# Mutating a minibinder against a NinB family protein

Target, a NinB family protein: MTDLMLRNESDRARLIGYLAGLDLAKPRRLTIVEIRSKRSDAQNRLLWQWNGLIQAHLRDSFGQLASSEEWHEILVAKLWPAEVHPVQLPDGTRYRVGRAKTRKFTTPQMTQYLELLDAYCAEHLQLLLPHPEDLMMAIYCERRGRAA

Starting binder: MSKFFRELYRFLSEEPSPEEAVRYLRRLVRRNASDSQLRTAIVAFKIMFSPEEFAEILRRFRS

Co-folded model of the target and the binder:
């Protein structure tokens, strides 16, 4: 497997040279993908904390046994509409980008998804997900209550 | 992902009609799906369908 980065014109020149020398006696598939920044580790941890709470809530309310990962797939499919991002090649050919995966979200995309998930759970599943500030407030209230 | 959930997810990914969803639930009953499997499918339908569509699915399934 060959994995080349295309960050600048020097990388472009190297790829062109590689392709020029490539033996095509057997067919080859070329895949080019956009390098995207990853979501923060904190957002990812919050997402999976929330996914666990959603799973427990759905189990407790409806008696289901699917995993957090399984419900995550359903909720992403519901809340992050499959955007058809046609990629138009120079010859006019168009392709669709597949369904989004949260591991590929940028930080702003993850923020937007978390907001959608929070609103959906509150509005449609009657589940209030904890926010980082709410967790700190709960700890603060617990400490004040004990100190009093 | 369990085989059950992968099949359910594949079915839902094709944007089925409420009628197709009712047939899916009836097929699960015929195949002796467990209560928890049936509940899982119903919750997934609650999430994926509109409230009006989901109510129609339940009404038809019970009739």
């Amino acid at each position: 497997m060959t994995d080349l980065m295309l960050r600048n014109e020097s990388d472009r020149a190297r790829l062109i040279g590689y392709l020029a020398g490539l033996d095509l006696a057997k067919p080859r598939r070329l895949t080019i993908v956009e390098i995207r920044s990853k979501r923060s580790d904190a957002q990812n941890r919050l997402l999976w904390q929330w996914n666990g709470l959603i799973q427990a809530h759905l189990r407790d309310s409806f008696g289901q046994l699917a995993s957090s990962e399984e419900w995550h797939e359903i909720l992403v499919a519901k809340l992050w509409p499959a955007e058809v991002h046609p990629v138009q090649l120079p010859d006019g050919t168009r392709y669709r980008v597949g369904r989004a995966k949260t591991r590929k979200f940028t930080t702003p995309q993850m923020t937007q998804y978390l907001e959608l998930l929070d609103a959906y759970c509150a509005e449609h599943l009657q589940l209030l997900l904890p926010h980082p500030e709410d967790l700190m407030m709960a700890i603060y209230c617990e400490r004040r209550g004990r100190a009093a | 992902m369990s085989k059950f959930f992968r099949e359910l997810y594949r079915f839902l990914s094709e944007e089925p009609s409420p009628e197709e969803a009712v047939r899916y639930l009836r097929r699960l009953v015929r195949r002796n799906a467990s209560d928890s499997q049936l509940r899982t499918a119903i919750v997934a339908f609650k999430i994926m369908f509109s409230p009006e569509e989901f109510a129609e699915i339940l009404r038809r399934f019970r009739s």

All structures and outcomes here are computed predictions, untested by experiment.

## Y9E and R39V

The variant with Y9E and R39V ranks far worse than the starting design and has no reliable bound pose. Binder Y9 packed against target E73 and I74, while binder R39 hydrogen-bonded to the backbone of target F62. Glutamate may be repelled by E73, and valine cannot make that bond; either could be responsible.

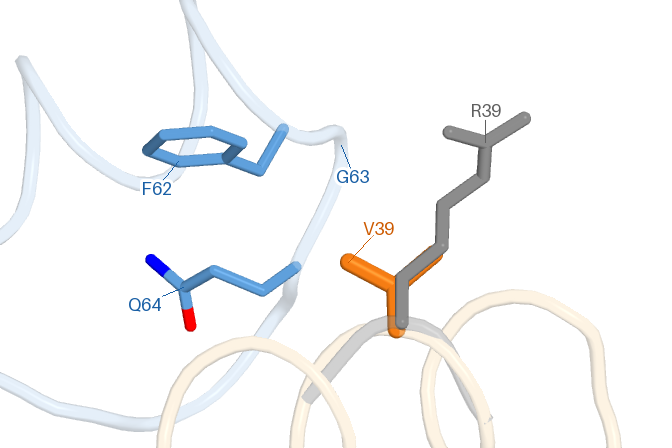
R39V on the earlier pose near target F62, G63 and Q64, with the old side chain gray, the new one orange and target residues blue. Dashes in these pictures mark polar contacts in a single prediction; the description keeps to bonds found in a majority of the models.

## Y9N and R39L

Y9N with R39L is also far inferior by the score, leaving the binder's placement uncertain. Asparagine avoids the negative charge but offers little surface to target I74. Leucine, like valine, gives up the side-chain hydrogen bond to the target backbone.

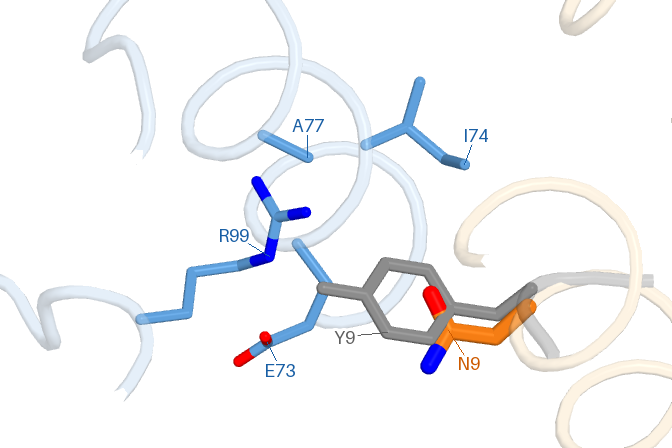
Y9N on the earlier pose, beside target E73, I74, A77 and R99.

## S36T and M48N

Together, S36T and M48N are predicted to weaken binding greatly, and no dependable pose emerges. In the binder's third helix, S36 touched target L65, and M48 lay against target I74 and K78. Trading methionine for a short polar amide is the more drastic change, though threonine's added methyl could also matter.

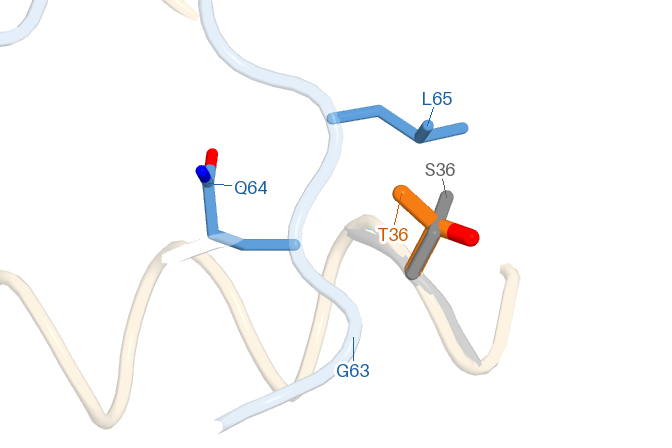
S36T on the earlier pose, near target G63, Q64 and L65.

## R10E and S13L

The predicted effect of R10E with S13L is large and positive, making this variant the running best. Neither position in the binder's first helix had a steady contact. L13 now packs against target R99, whose side chain offers a nonpolar stem. E10 makes no steady contact, although its charge may suit a surface bearing arginines. Their contributions cannot be separated.

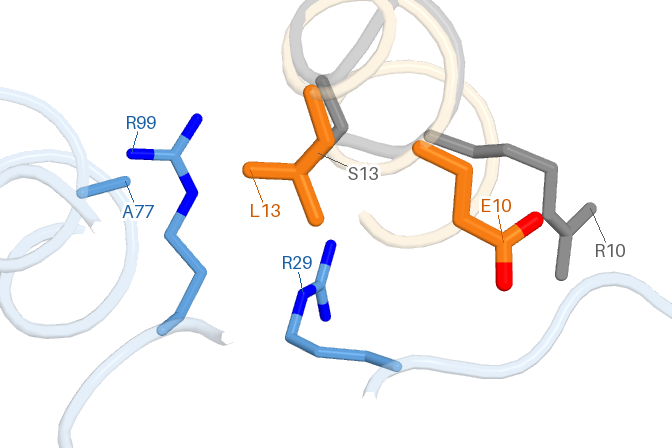
S13L and R10E with target R29, A77 and R99.

## I47K

I47K ranks far worse than the running best, with no trustworthy pose. Binder I47 sat among target W71, I74, L75 and K78. Lysine would bring a charge into this largely hydrophobic site, next to another lysine, which probably explains the loss.

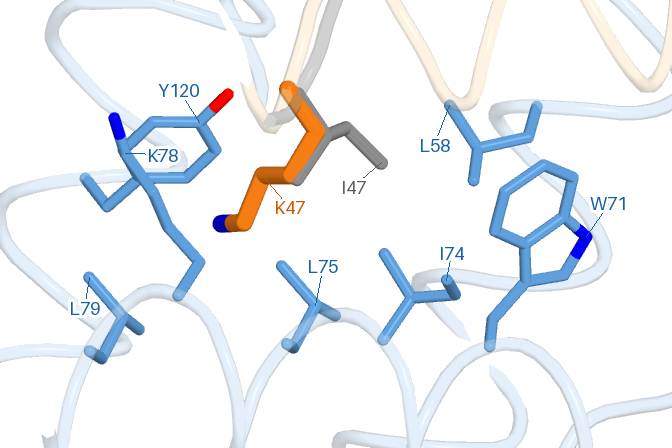
I47K on the earlier pose, among target W71, I74, L75 and K78.

## F5Y

F5Y is predicted to weaken binding sharply, and the pose becomes uncertain. The ring of binder F5 rested on target A66, E70, W71 and I74. Tyrosine adds only a hydroxyl, suggesting that this site lacks either room or a partner for a polar group.

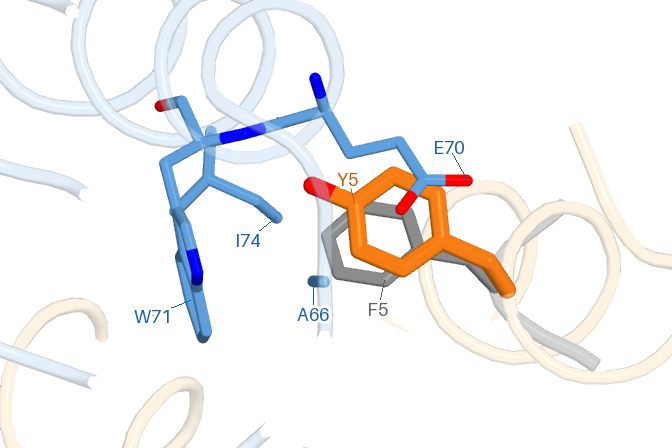
F5Y on the earlier pose, against target A66, E70, W71 and I74.

## R39A and A55R

The variant with R39A and A55R ranks better and becomes the running best. Binder R39 had by now retained only its packing on target G63; alanine just grazes target F62, G63 and Q64. Nearby, binder T40 gains a hydrogen bond to the backbone of target L65, perhaps because a smaller neighbor lets the helix settle. Position 55 has no steady contact before or after, but an indirect contribution remains possible.

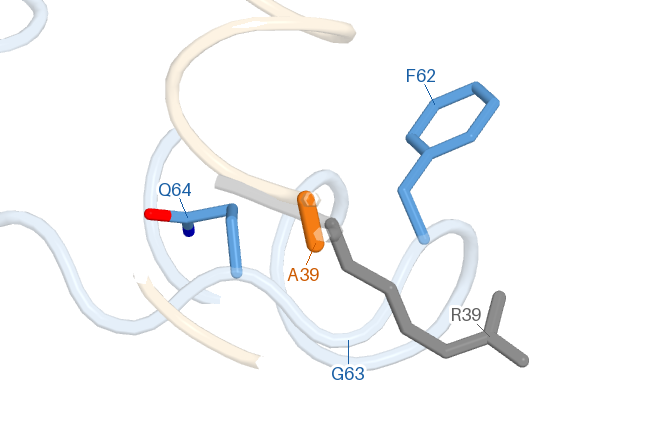
R39A beside target F62, G63 and Q64.

## L12F and I47V

Combining L12F and I47V has a strongly negative predicted effect and yields no convincing pose. Binder L12 only brushed target I74, whereas binder I47 was well packed and hydrogen-bonded through its backbone to target K78. Valine may underfill that site, or phenylalanine may crowd the interface.

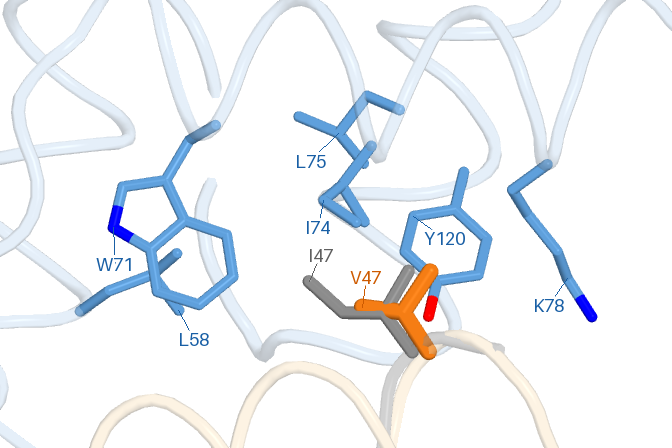
I47V on the earlier pose, among target W71, I74, L75 and K78.

## F5D and L12V

With F5D and L12V, the binder ranks far worse and cannot be placed reliably. Aspartate removes the ring that covered target A66 and I74 and puts a negative charge near target E70. This seems more costly than shortening the lightly engaged binder L12, though neither is tested alone.

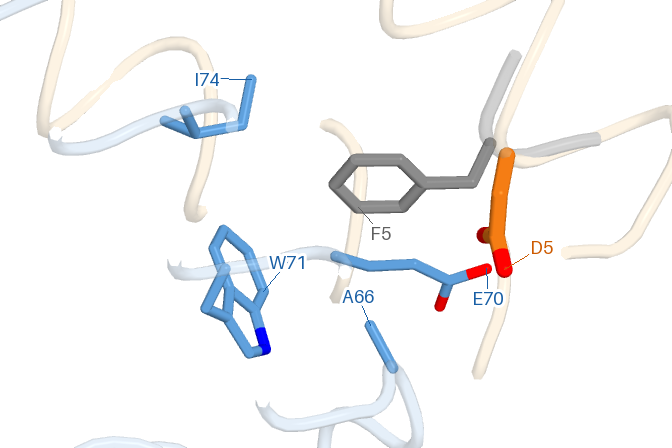
F5D on the earlier pose, near target A66, E70, W71 and I74.

## E15K

E15K is predicted to strengthen binding and joins the running best. In the loop after the binder's first helix, E15 formed a salt bridge with target R96. Lysine instead packs against Y95 and V97 on the same target strand. Binder E10 now forms salt bridges with target R96 and R99, and binder L13 gains packing on R96. Giving up a salt bridge apparently allows a better arrangement overall.

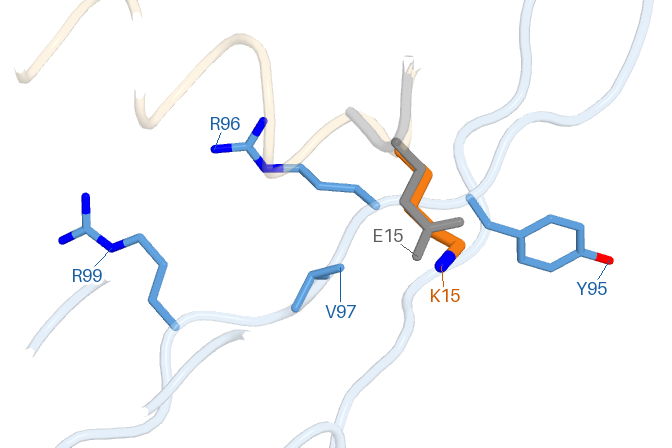
E15K with target Y95, R96, V97 and R99.

## V43W and K46T

The variant carrying V43W and K46T is far inferior by the score, and its pose is unreliable. Binder V43 fitted among target L58, F62 and W71, where tryptophan is probably too large. Threonine may also lose the packing that the long binder K46 made on F62.

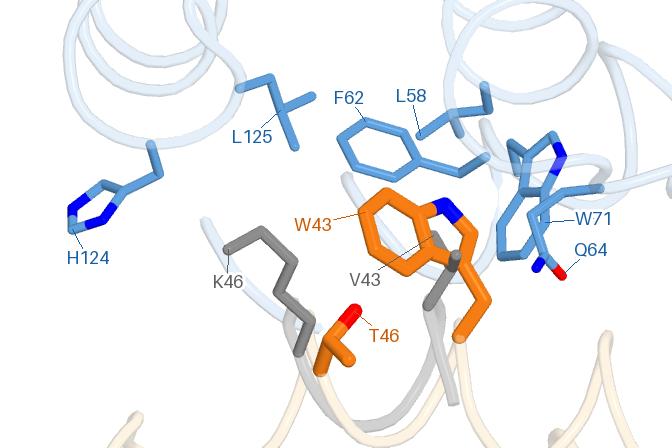
V43W and K46T near target L58, F62 and W71.

## Y9L and E19D

Y9L with E19D ranks about level with the running best and is not kept. Binder Y9 hydrogen-bonded to target E73 and packed on E73, I74 and R99; leucine retains only the R99 contact. Binder S36 and T40 also lose their hydrogen bonds to the target backbone. Position 19 makes no steady contact in either form. The contacts do not explain why these losses cost so little.

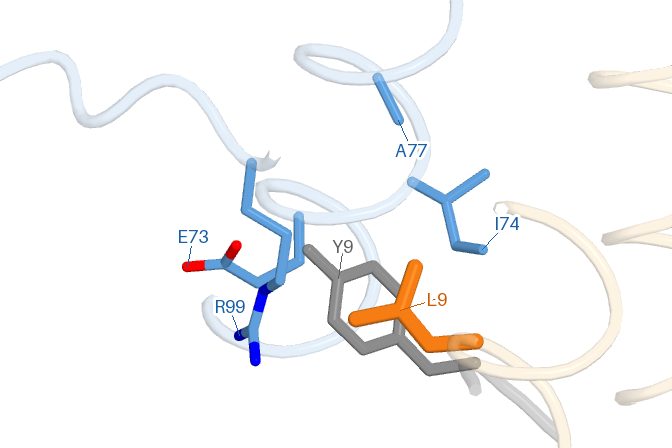
Y9L beside target E73, I74, A77 and R99.

## L12F and A39I

The predicted effect of L12F with A39I is negative. Both larger side chains gain packing, F12 on target I74, A77 and K78, and I39 on target F62. However, binder M48 loses contact with I74 and K78, and binder Y9 loses its hydrogen bond to target E73. The added bulk seems to displace existing interactions. Because a pose survives with F12 here, I47V becomes the likelier cause of the earlier collapse.

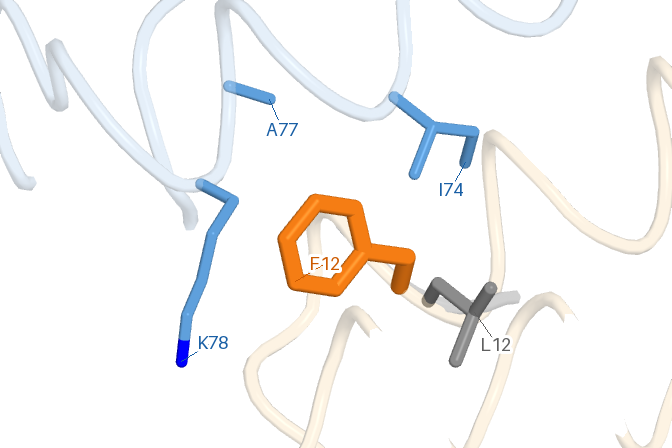
L12F against target I74, A77 and K78.

## Y9L

Y9L alone leaves predicted binding essentially unchanged, so the running best stands. Leucine again packs only on target R99. The hydrogen bonds from binder S36 and T40 disappear again, while binder S2 gains one to target E70. Tyrosine's hydroxyl thus appears dispensable in this background, and E19D evidently mattered little.

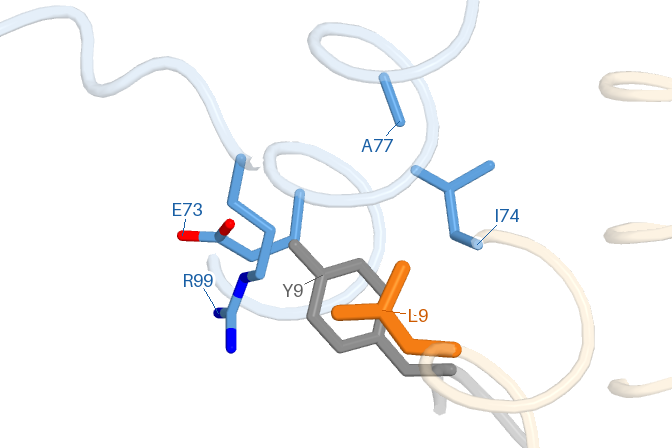
Y9L with target E73, I74, A77 and R99.

## L13F and I47T

L13F with I47T ranks far worse and gives no credible pose. Binder L13 packed on target R96, V97 and R99, with a backbone-to-backbone hydrogen bond to V97, an arrangement a rigid ring might disturb. Threonine shrinks binder position 47 and puts a hydroxyl in its hydrophobic site, which now includes target Y120. That fits the other losses at 47, though L13F may contribute.

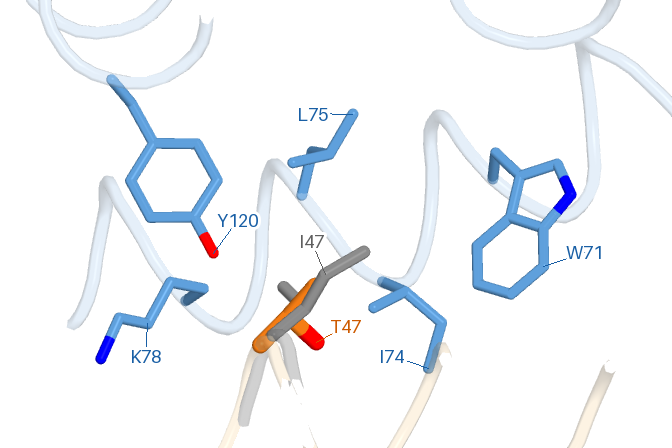
I47T on the earlier pose, among target W71, I74, L75, K78 and Y120.

## E14Q

E14Q has no clear predicted effect and is not carried forward. Binder E14 packed against target R96 and formed a salt bridge with it. Q14 instead hydrogen-bonds through its backbone to target R94, and binder L13 loses its R96 contact. The new bond may compensate, or the salt bridge may simply be worth little.

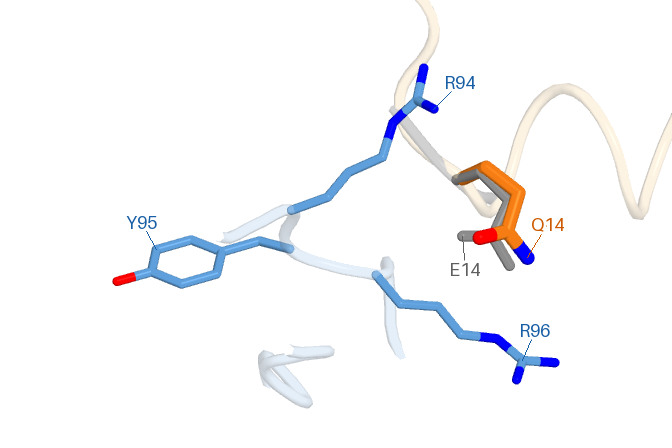
E14Q beside target R94, Y95 and R96.

## V43H

V43H is predicted to weaken binding severely, leaving no dependable pose. Histidine is larger and more polar than valine, and both traits probably fit poorly among target L58, F62 and W71. This single mutation shows that position 43 is sensitive even with binder K46 intact.

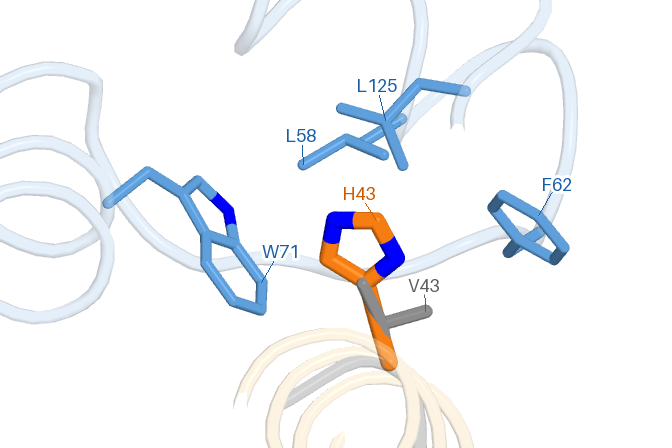
V43H on the earlier pose, among target L58, F62, W71 and L125.

## L13V

The L13V variant ranks about the same as the running best, which is retained. Valine only skims target A77 and V97, giving up leucine's packing on the target strand and the backbone hydrogen bond to V97. Binder Y9 also loses its bond to target E73. The contacts do not account for this tolerance, but leucine itself appears not to be essential.

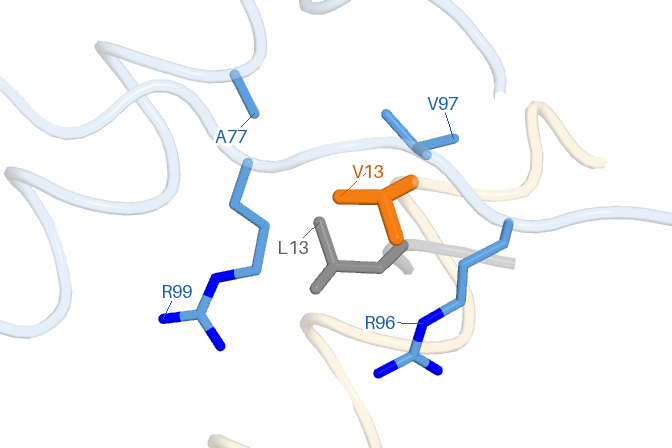
L13V near target A77, R96, V97 and R99.

## What this target wants from a binder

The best design overall carries R10E, S13L, E15K, R39A and A55R. It ranks far better than the start and has a confidently predicted interface.

Final binder: MSKFFRELYEFLLEKPSPEEAVRYLRRLVRRNASDSQLATAIVAFKIMFSPEEFREILRRFRS

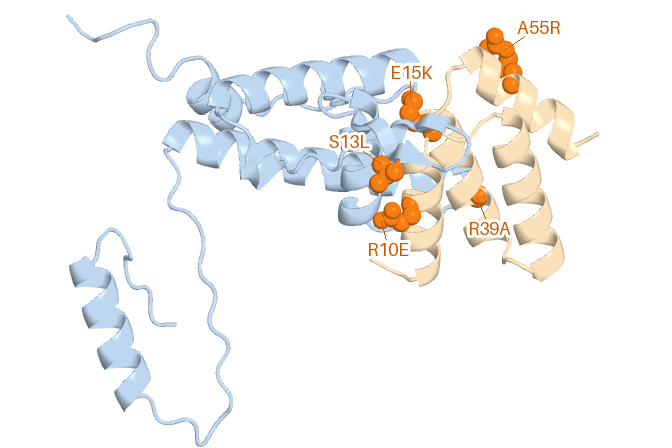
The final complex, with the target pale blue, the binder pale orange and side chains that differ from the start as orange spheres.

The predictions favor a closely fitted hydrophobic core: binder F5 against target A66, E70 and I74, binder V43 among target L58, F62 and W71, and binder I47 among target W71, I74, L75, K78 and Y120. Single mutations that add polarity or charge at these positions rank far worse. Binder M48 is also worth keeping, and position 39 does best with alanine, although that evidence comes from paired mutations.

Around target Y95, R96, V97 and R99, the predictions favor an acidic residue at binder position 10, an aliphatic one at 13 and lysine at 15. The periphery is more forgiving, accepting leucine at 9, valine at 13 and glutamine at 14. The changes to avoid are polar or resized side chains in the core and extra bulk at 12 and 39, where new contacts can come at the expense of existing ones.